# Design review: a minibinder against a sugar-binding domain-containing protein

The target is a sugar-binding domain-containing protein.

Target sequence: MVLTAAVARRYFLDGRSKVEIAEEFQLSRFKVARLIASARASGIVRIEVGYPGAIDVELSARMQRRFGLRHCVVVDTGDDADPRGQLGRAAADLLSEIVTPDDVLGLAWSRAVGAMTARLRSLPTVPVVQLTGSLAEPDLDDSSVDLVRQAARVSGGPAHYFHAPLVVPTAATARAMRKQPEIARAFARFGAITTAVVGIGLWAPGQSTIFDAASDRDRRLVARLGGRAEISGVIIDADGTPLRANLTDRMIAISAAELGHVRDVVGIGYGVPKAPAVRAALRSGLLSGLVTHRALAADLLAGDG

Starting binder sequence: SRRVYNNVKGQPEEAVSKYLGADPSEIDVLEDYTRYSDEDYDILSFKVKYAGEDYYARMYIAKLR

Folding the sequences together gives this model.
């Protein structure tokens, strides 16, 4: 068992030849070949073959049980560097399934929420509410307003959007902007939201659009406070506790408290490097649903060890 | 992040042939694979092409205890 596993790991993970393994363990090449075959027969090495885009029903159920989620969809996207399209399709299908005419739908801005919104085909007639202002310099196809308007078009319900930057220079400016009639009317809708779709970012370069748009000072201050994950401008630490920082006080966006009252918050998370952020988001209790891919789900299930 | 496909030449085709009902010579291993983990396994995931179709193959290798 231990020798078989050691040989299998050298062969499959480390890429060592049978000759090299035979020399390392002082075995014949014949014995090495038998140990590799035994590893497959015993389940030390398992091989699965799957189709792109299929839902992994077993992993979805395991994730749902492990993390206490109301909804979980694990998609077999392979390990493509950008599974956004397949996850967007899965999130759109999930949203169409769970939204009812009694719901009020909130949408954050993210590349993943954009991919979902582009793939929506039908929704019940429901109001759609914008959760966040817009980033000043996103290299993006759609704004926060665009995503809300597109989802409302599919639904046939009203779009409740507002025009504001996501981040402003001071907390006093943010407070004053929230009192502007257009913005105040949009924010007054937050208490009615029943279902929200958000992206999940890691507080690291290239892993959160808000991180990448933030100043070096804001990045460092949030990091010093333990910022790990970002959900629609809500920043949380590794234990899932929302943080208050100078940056968060300067945001024109739904608050952690407001998001915490939403019955269904579906996060879209992908990329194995984001596993720490998705773990933090799951620990926060803010999420009731997760759409992810097989590679990240596997990592999340392993990380409790 | 891109992964270097190393020294699994000829073996990935044989490993997946049983599941595809195919001769290993009919299977093209594409150069795109990743390595990650769950609680019990280290996982190598890679693409293969067979009969005009793309597939994902996964090798789960038990962690040492």
């Amino acid at each position: 068992m231990v020798l078989t596993a050691a040989v299998a790991r050298r062969y499959f993970l480390d890429g060592r030849s049978k000759v090299e393994i035979a020399e390392e363990f002082q075995l014949s090449r014949f014995k090495v070949a038998r140990l590799i075959a035994s590893a497959r027969a015993s389940g030390i090495v398992r091989i699965e073959v799957g189709y792109p885009g299929a839902i992994d029903v077993e992993l979805s159920a395991r994730m749902q049980r492990r993390f206490g989620l109301r909804h979980c969809v694990v998609v077999d996207t392979g390990d493509d560097a950008d599974p956004r399209g397949q996850l967007g399709r899965a999130a759109a299908d999930l949203l169409s399934e769970i939204v009812t005419p009694d719901d009020v739908l909130g949408l954050a801005w993210s590349r993943a929420v954009g991919a979902m919104t582009a793939r929506l085909r039908s929704l019940p007639t429901v109001p759609v509410v914008q959760l966040t202002g817009s980033l000043a310099e996103p290299d993006l196809d759609d704004s926060s307003v665009d995503l809300v308007r597109q989802a409302a078009r599919v639904s046939g319900g009203p779009a409740h959007y507002f025009h504001a930057p996501l981040v402003v220079p001071t907390a006093a400016t943010a407070r004053a902007m929230r009192k502007q009639p257009e913005i105040a009317r949009a924010f007054a809708r937050f208490g009615a939201i029943t279902t929200a779709v958000v992206g999940i970012g890691l507080w690291a370069p290239g892993q959160s659009t808000i991180f990448d748009a933030a100043s070096d000072r804001d990045r460092r201050l949030v990091a010093r406070l333990g910022g790990r994950a970002e959900i629609s401008g809500v920043i949380i630490d590794a234990d899932g506790t929302p943080l208050r920082a100078n940056l968060t006080d300067r945001m024109i966006a739904i608050s952690a408290a407001e998001l915490g009252h939403v019955r269904d918050v579906v996060g879209i998370g992908y990329g194995v490097p984001k596993a720490p952020a998705v773990r933090a988001a799951l620990r926060s209790g803010l999420l009731s649903g997760l759409v992810t891919h097989r590679a990240l789900a596997a990592d999340l299930l392993a990380g409790d060890g | 992040s891109r992964r270097v496909y190393n020294n699994v030449k000829g073996q990935p085709e044989e490993a997946v042939s049983k599941y595809l009902g195919a001769d290993p010579s009919e299977i093209d291993v594409l150069e795109d694979y990743t390595r990650y983990s769950d609680e019990d396994y280290d996982i190598l995931s890679f693409k293969v092409k067979y009969a005009g179709e793309d597939y994902y193959a996964r090798m789960y290798i038990a962690k040492l205890r």

All structures and effects on binding here are computed rather than measured, and they may be mistaken.

## The binder's strands and tail

Step 1 puts arginine in place of Tyr36 on the binder's first strand. Versus the starting sequence, which is the working design at this point, the variant is predicted to be an equally good binder. Neither side chain keeps a steady contact with the target, which may explain the indifference. The edit is not kept.

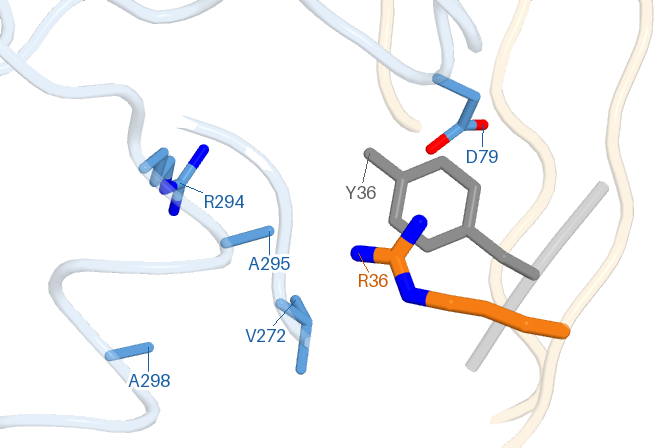
Arginine (orange) in place of binder Tyr36 (gray), with target residues including Asp79, Val272 and Arg294 in blue. Throughout, dashed lines are the polar contacts of just the one model drawn; some don't hold up in repeat predictions, and the text doesn't count them.

Step 2 combines tyrosine in place of Thr34, lysine in place of Arg58 and tyrosine in place of Ile61. In silico, affinity declines steeply relative to the working design. Beforehand, binder Thr34 on the first strand hydrogen-bonds to target Asp79. On the third strand, Arg58 forms a salt bridge with target Asp76, and Ile61 nestles among target Arg9, Phe12, Leu13 and Val45. The variant cannot be placed reliably, so no single edit takes the blame, and all are dropped.

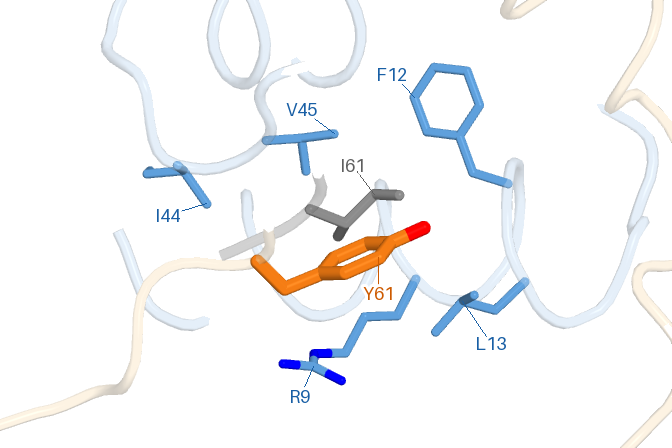
Tyrosine in place of binder Ile61, with target Arg9, Phe12, Leu13, Ile44 and Val45.

Step 3 tries glutamine in place of Lys63 in the binder's tail. The variant is expected to bind about as well as the working design. Both residues only graze target Arg9, so the charge here seems to matter little. Lys63 stays.

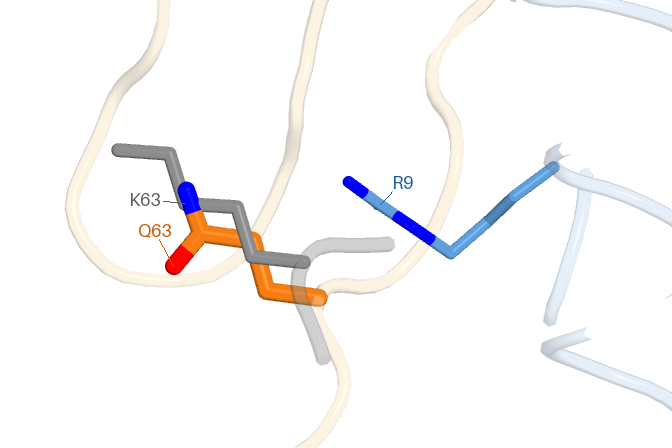
Glutamine in place of binder Lys63, with target Arg9.

Step 4 modifies the binder with valine in place of Ile61, and its predicted affinity rises. Valine still meets target Arg9, Leu13 and Val45, but trades Phe12 for Ala8. A branched hydrophobic side chain one carbon smaller may fit more comfortably between the target's helix and strand. Val61 enters the working design.

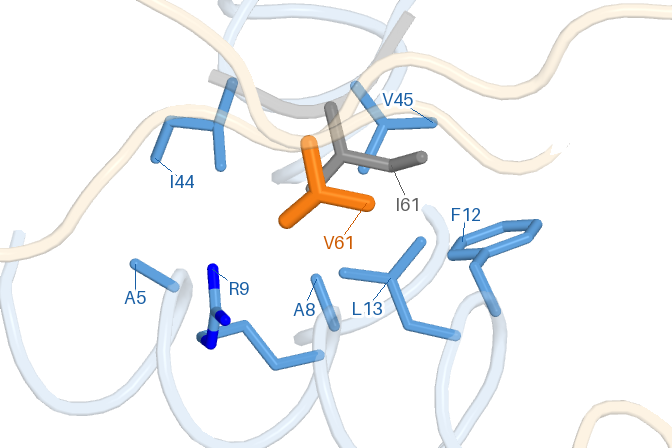
Valine in place of binder Ile61, with target residues including Ala8, Arg9, Phe12, Leu13 and Val45.

In step 5, tyrosine in place of Leu64 is predicted to make the binder neither tighter nor looser than the working design. This tail leucine rests against target Ala5 and Arg9, whereas the ring reaches target Val2. One nonpolar contact may simply stand in for another. Leu64 is retained.

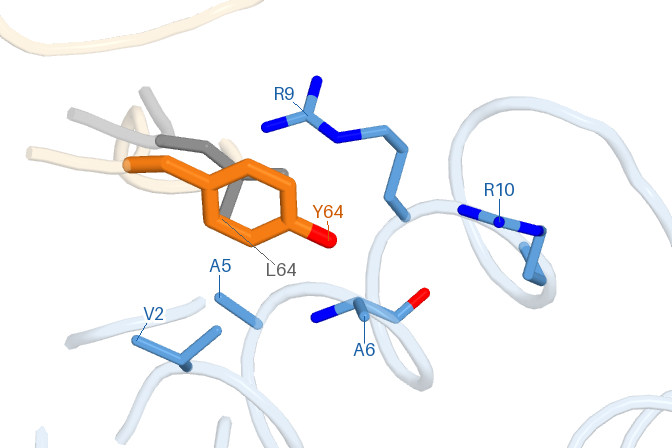
Tyrosine in place of binder Leu64, with target residues including Val2, Ala5 and Arg9.

Step 6 sets glycine in place of Met59 on the third strand. Modelled binding moves neither up nor down relative to the working design. Methionine leans on target Phe12, while glycine only brushes target Arg46 and Ile47. The binder shifts, its Gln11 leaving target Tyr11 and its Arg3 gaining a salt bridge to target Glu20, so new contacts may offset the losses. The edit is set aside.

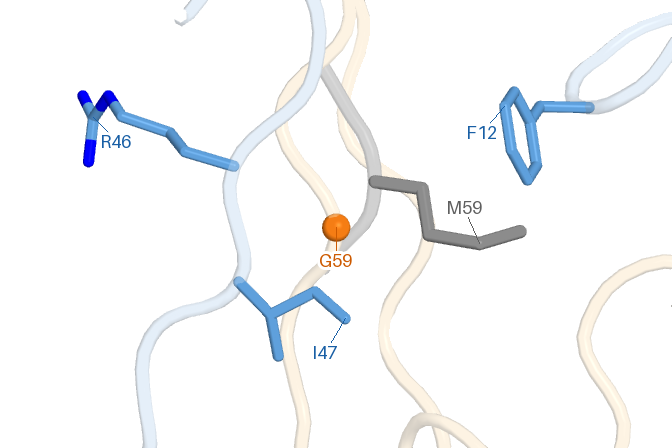
Glycine in place of binder Met59, with target Phe12, Arg46 and Ile47.

## The first helix and the rim of the interface

Step 7 brings tryptophan in place of Tyr5, leucine in place of Asp54 and phenylalanine in place of Leu64. Against the working design, this is modelled as an equally good binder. Position 5, in the binder's first helix, only skims the target with either ring. On the third strand, Leu54 firms up a faint contact with target Pro52, and in the tail Phe64 keeps target Ala5 while exchanging Arg9 for Val2. The added hydrophobic surface brings no apparent net benefit, and none of the edits is kept.

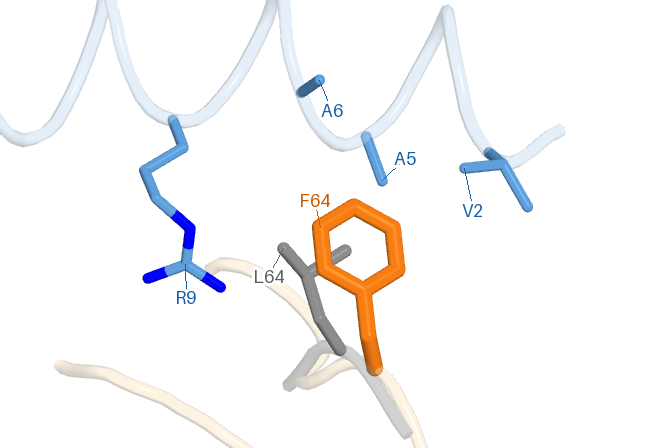
Phenylalanine in place of binder Leu64, with target Val2, Ala5, Ala6 and Arg9.

Step 8 uses serine in place of Asn6 in the first helix. Computed affinity is on par with the working design. Asparagine makes only a glancing contact with target Gly15 and serine makes no lasting one, so little seems to be at stake. Asn6 remains.

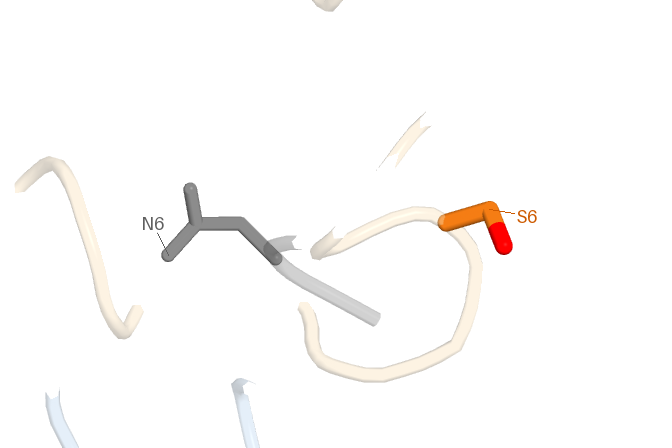
Serine in place of binder Asn6, with the old binder overlaid on the new pose and no target residue near enough to draw.

## Contacts with the target's loops

Step 9 puts phenylalanine in place of Ser45 on the second strand. The variant is predicted to bind more avidly than the working design. Serine has no steady partner in that design, while the ring lies against target Gly78 and Asp79, plausibly covering loop surface that a small side chain leaves open. Binder Lys47 also gains a salt bridge to target Asp79, though binder Arg35 loses one to target Asp14. Phe45 is carried forward.

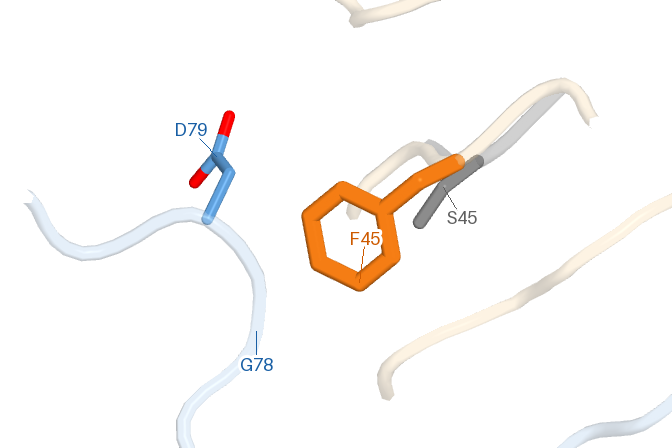
Phenylalanine in place of binder Ser45, with target Gly78 and Asp79.

Step 10 alters the binder with threonine in place of Gln11, methionine in place of Leu20 and lysine in place of Tyr56, and its expected affinity falls sharply. In the working design's second helix, Gln11 contacts target Tyr11 and the backbone of target Arg16, and Leu20 meets target Val49. Binder Tyr56, on the third strand, spreads across target Pro52, Asp76, Thr77 and Gly78. No trustworthy arrangement emerges for the variant, and the effects cannot be separated. All the edits are discarded.

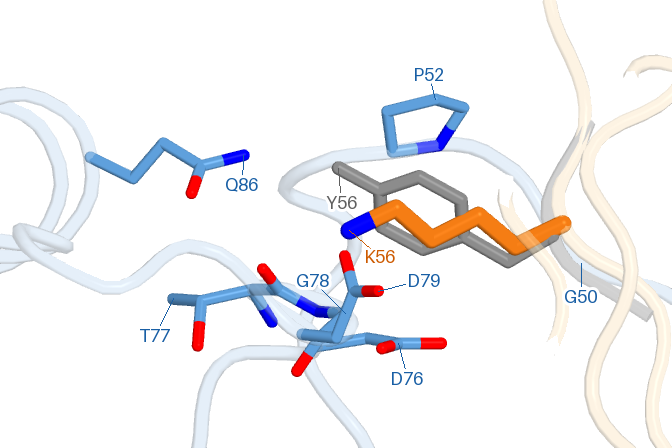
Lysine in place of binder Tyr56, overlaid on the earlier design's pose, with target residues including Pro52, Asp76, Thr77 and Gly78.

In step 11, lysine in place of Arg2, alanine in place of Arg3 and glycine in place of Ala62 are predicted to make a tighter binder than the working design. In the first helix, position 2 still has no steady partner, Ala3 newly touches target Gly15, and binder Asn7 gains hydrogen bonds to the backbone of target Tyr11 and Arg16. On the third strand, Gly62 keeps the backbone bonds to target Arg9 and Ile44 but loses alanine's packing against Ile44. The smaller residue at position 3 may let the helix settle closer, although no variant isolates it. All three edits join the working design.

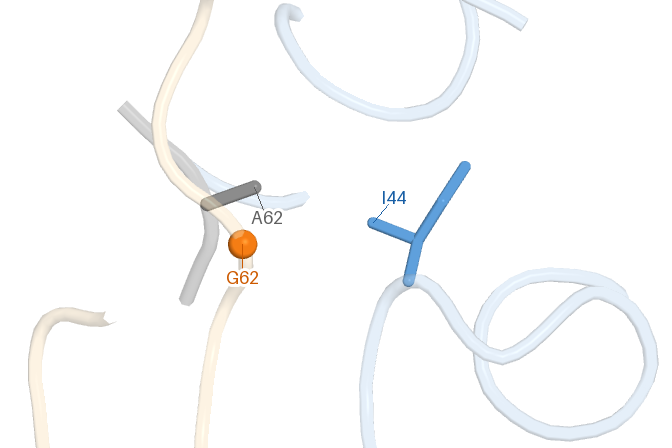
Glycine in place of binder Ala62, with target Ile44.

Step 12 installs arginine in place of Tyr56. Predicted binding moves far downward relative to the working design. Arginine preserves the backbone bond to target Gly50 and the contact with Pro52, but gives up the ring's packing against target Gly50, Tyr51, Asp76, Thr77 and Gly78. New salt bridges from binder Asp38 and Asp40 to target Arg62 do not appear to compensate. Despite its nearby aspartates, this site seems to prefer a broad ring to a positive charge, which also fits step 10. Tyr56 stays.

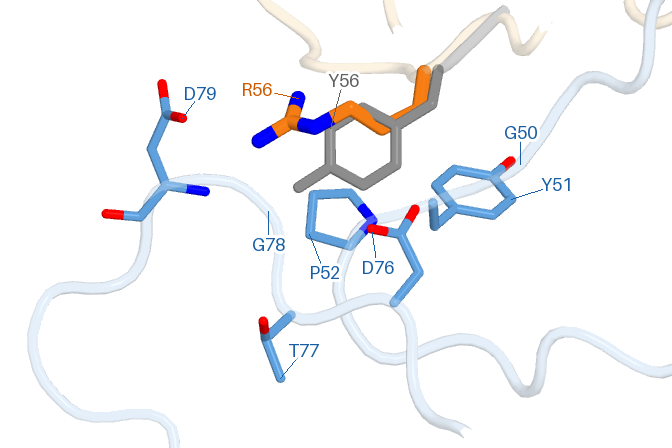
Arginine in place of binder Tyr56, with target residues including Tyr51, Pro52, Asp76, Thr77 and Gly78.

## Around the target's paired strand and Arg9

Step 13 joins phenylalanine in place of Tyr41, glutamine in place of Arg58 and phenylalanine in place of Leu64. Versus the working design, the variant is expected to be a much weaker binder. Before the edits, binder Tyr41 only grazes target Arg46, binder Arg58 pairs with target Asp76, and binder Leu64 rests on target Ala5 and Arg9. The variant yields no dependable complex. Since Phe64 is tolerated in step 7 and Tyr41 is peripheral, losing the Arg58 salt bridge is the leading suspect, though unproven. None of the edits is adopted.

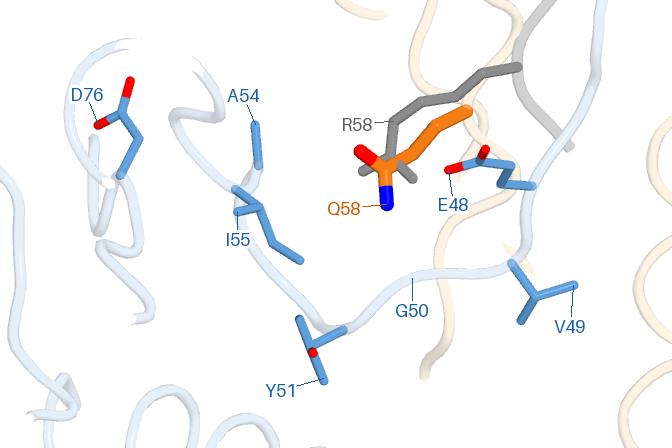
Glutamine in place of binder Arg58, with target residues including Glu48, Val49, Gly50 and Asp76.

Step 14 tries histidine in place of Tyr41 on the second strand. In silico, affinity is level with the working design. Either ring makes only slight contact with target Arg46, consistent with a position that contributes little. Tyr41 is retained.

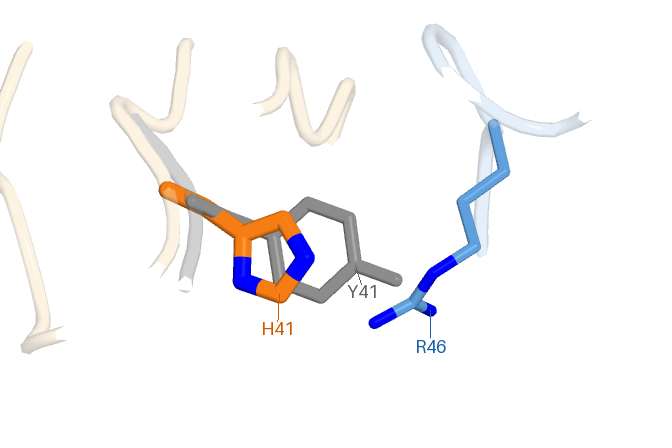
Histidine in place of binder Tyr41, with target Arg46.

Step 15 puts arginine in place of Lys63. The variant is predicted to bind about as well as the working design. Lysine only brushes target Arg9, while arginine brings its positive charge close to it. No clear penalty follows, perhaps because the tail can adjust: binder Leu64 moves from target Arg9 to Val2. The edit is not kept.

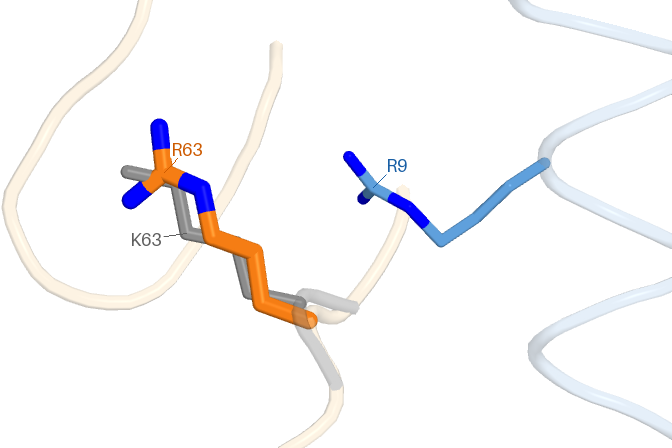
Arginine in place of binder Lys63, with target Arg9.

## The whole interface

The best design of the series is the working design from step 11, which differs from the start by Lys2, Ala3, Phe45, Val61 and Gly62. It is predicted to bind far better than the start, and its interface is modelled with confidence.

Final binder sequence: SKAVYNNVKGQPEEAVSKYLGADPSEIDVLEDYTRYSDEDYDILFFKVKYAGEDYYARMYVGKLR

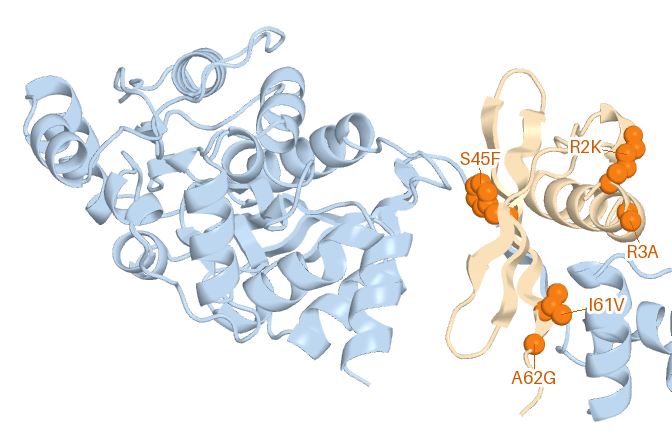
The final complex, with the target in pale blue, the binder in pale orange and side chains that differ from the start as orange spheres.

The predictions favor a binder whose third strand pairs with the target backbone, with binder positions 56, 58, 60 and 62 bonding to target Gly50, Glu48, Arg46 and Ile44. At one end, they favor aromatic rings at binder positions 56 and 45, lying against the target's stretch from Asp76 to Asp79. At the other, they favor a compact hydrophobic residue at binder position 61, with valine ahead of isoleucine. Binder Arg58 looks worth keeping opposite target Asp76, and small residues at binder positions 3 and 62 suit the interface, although both lessons rest on combined edits.

The edits tried at binder positions 5, 6, 36, 54, 59 and 63 bring no predicted gain, nor do histidine at 41 and rings at 64. The clearest thing to avoid is exchanging binder Tyr56 for a long, positively charged side chain. Replacing binder Arg58 or putting a bulky ring at position 61 also calls for caution, as each appears only in combinations predicted to bind far worse.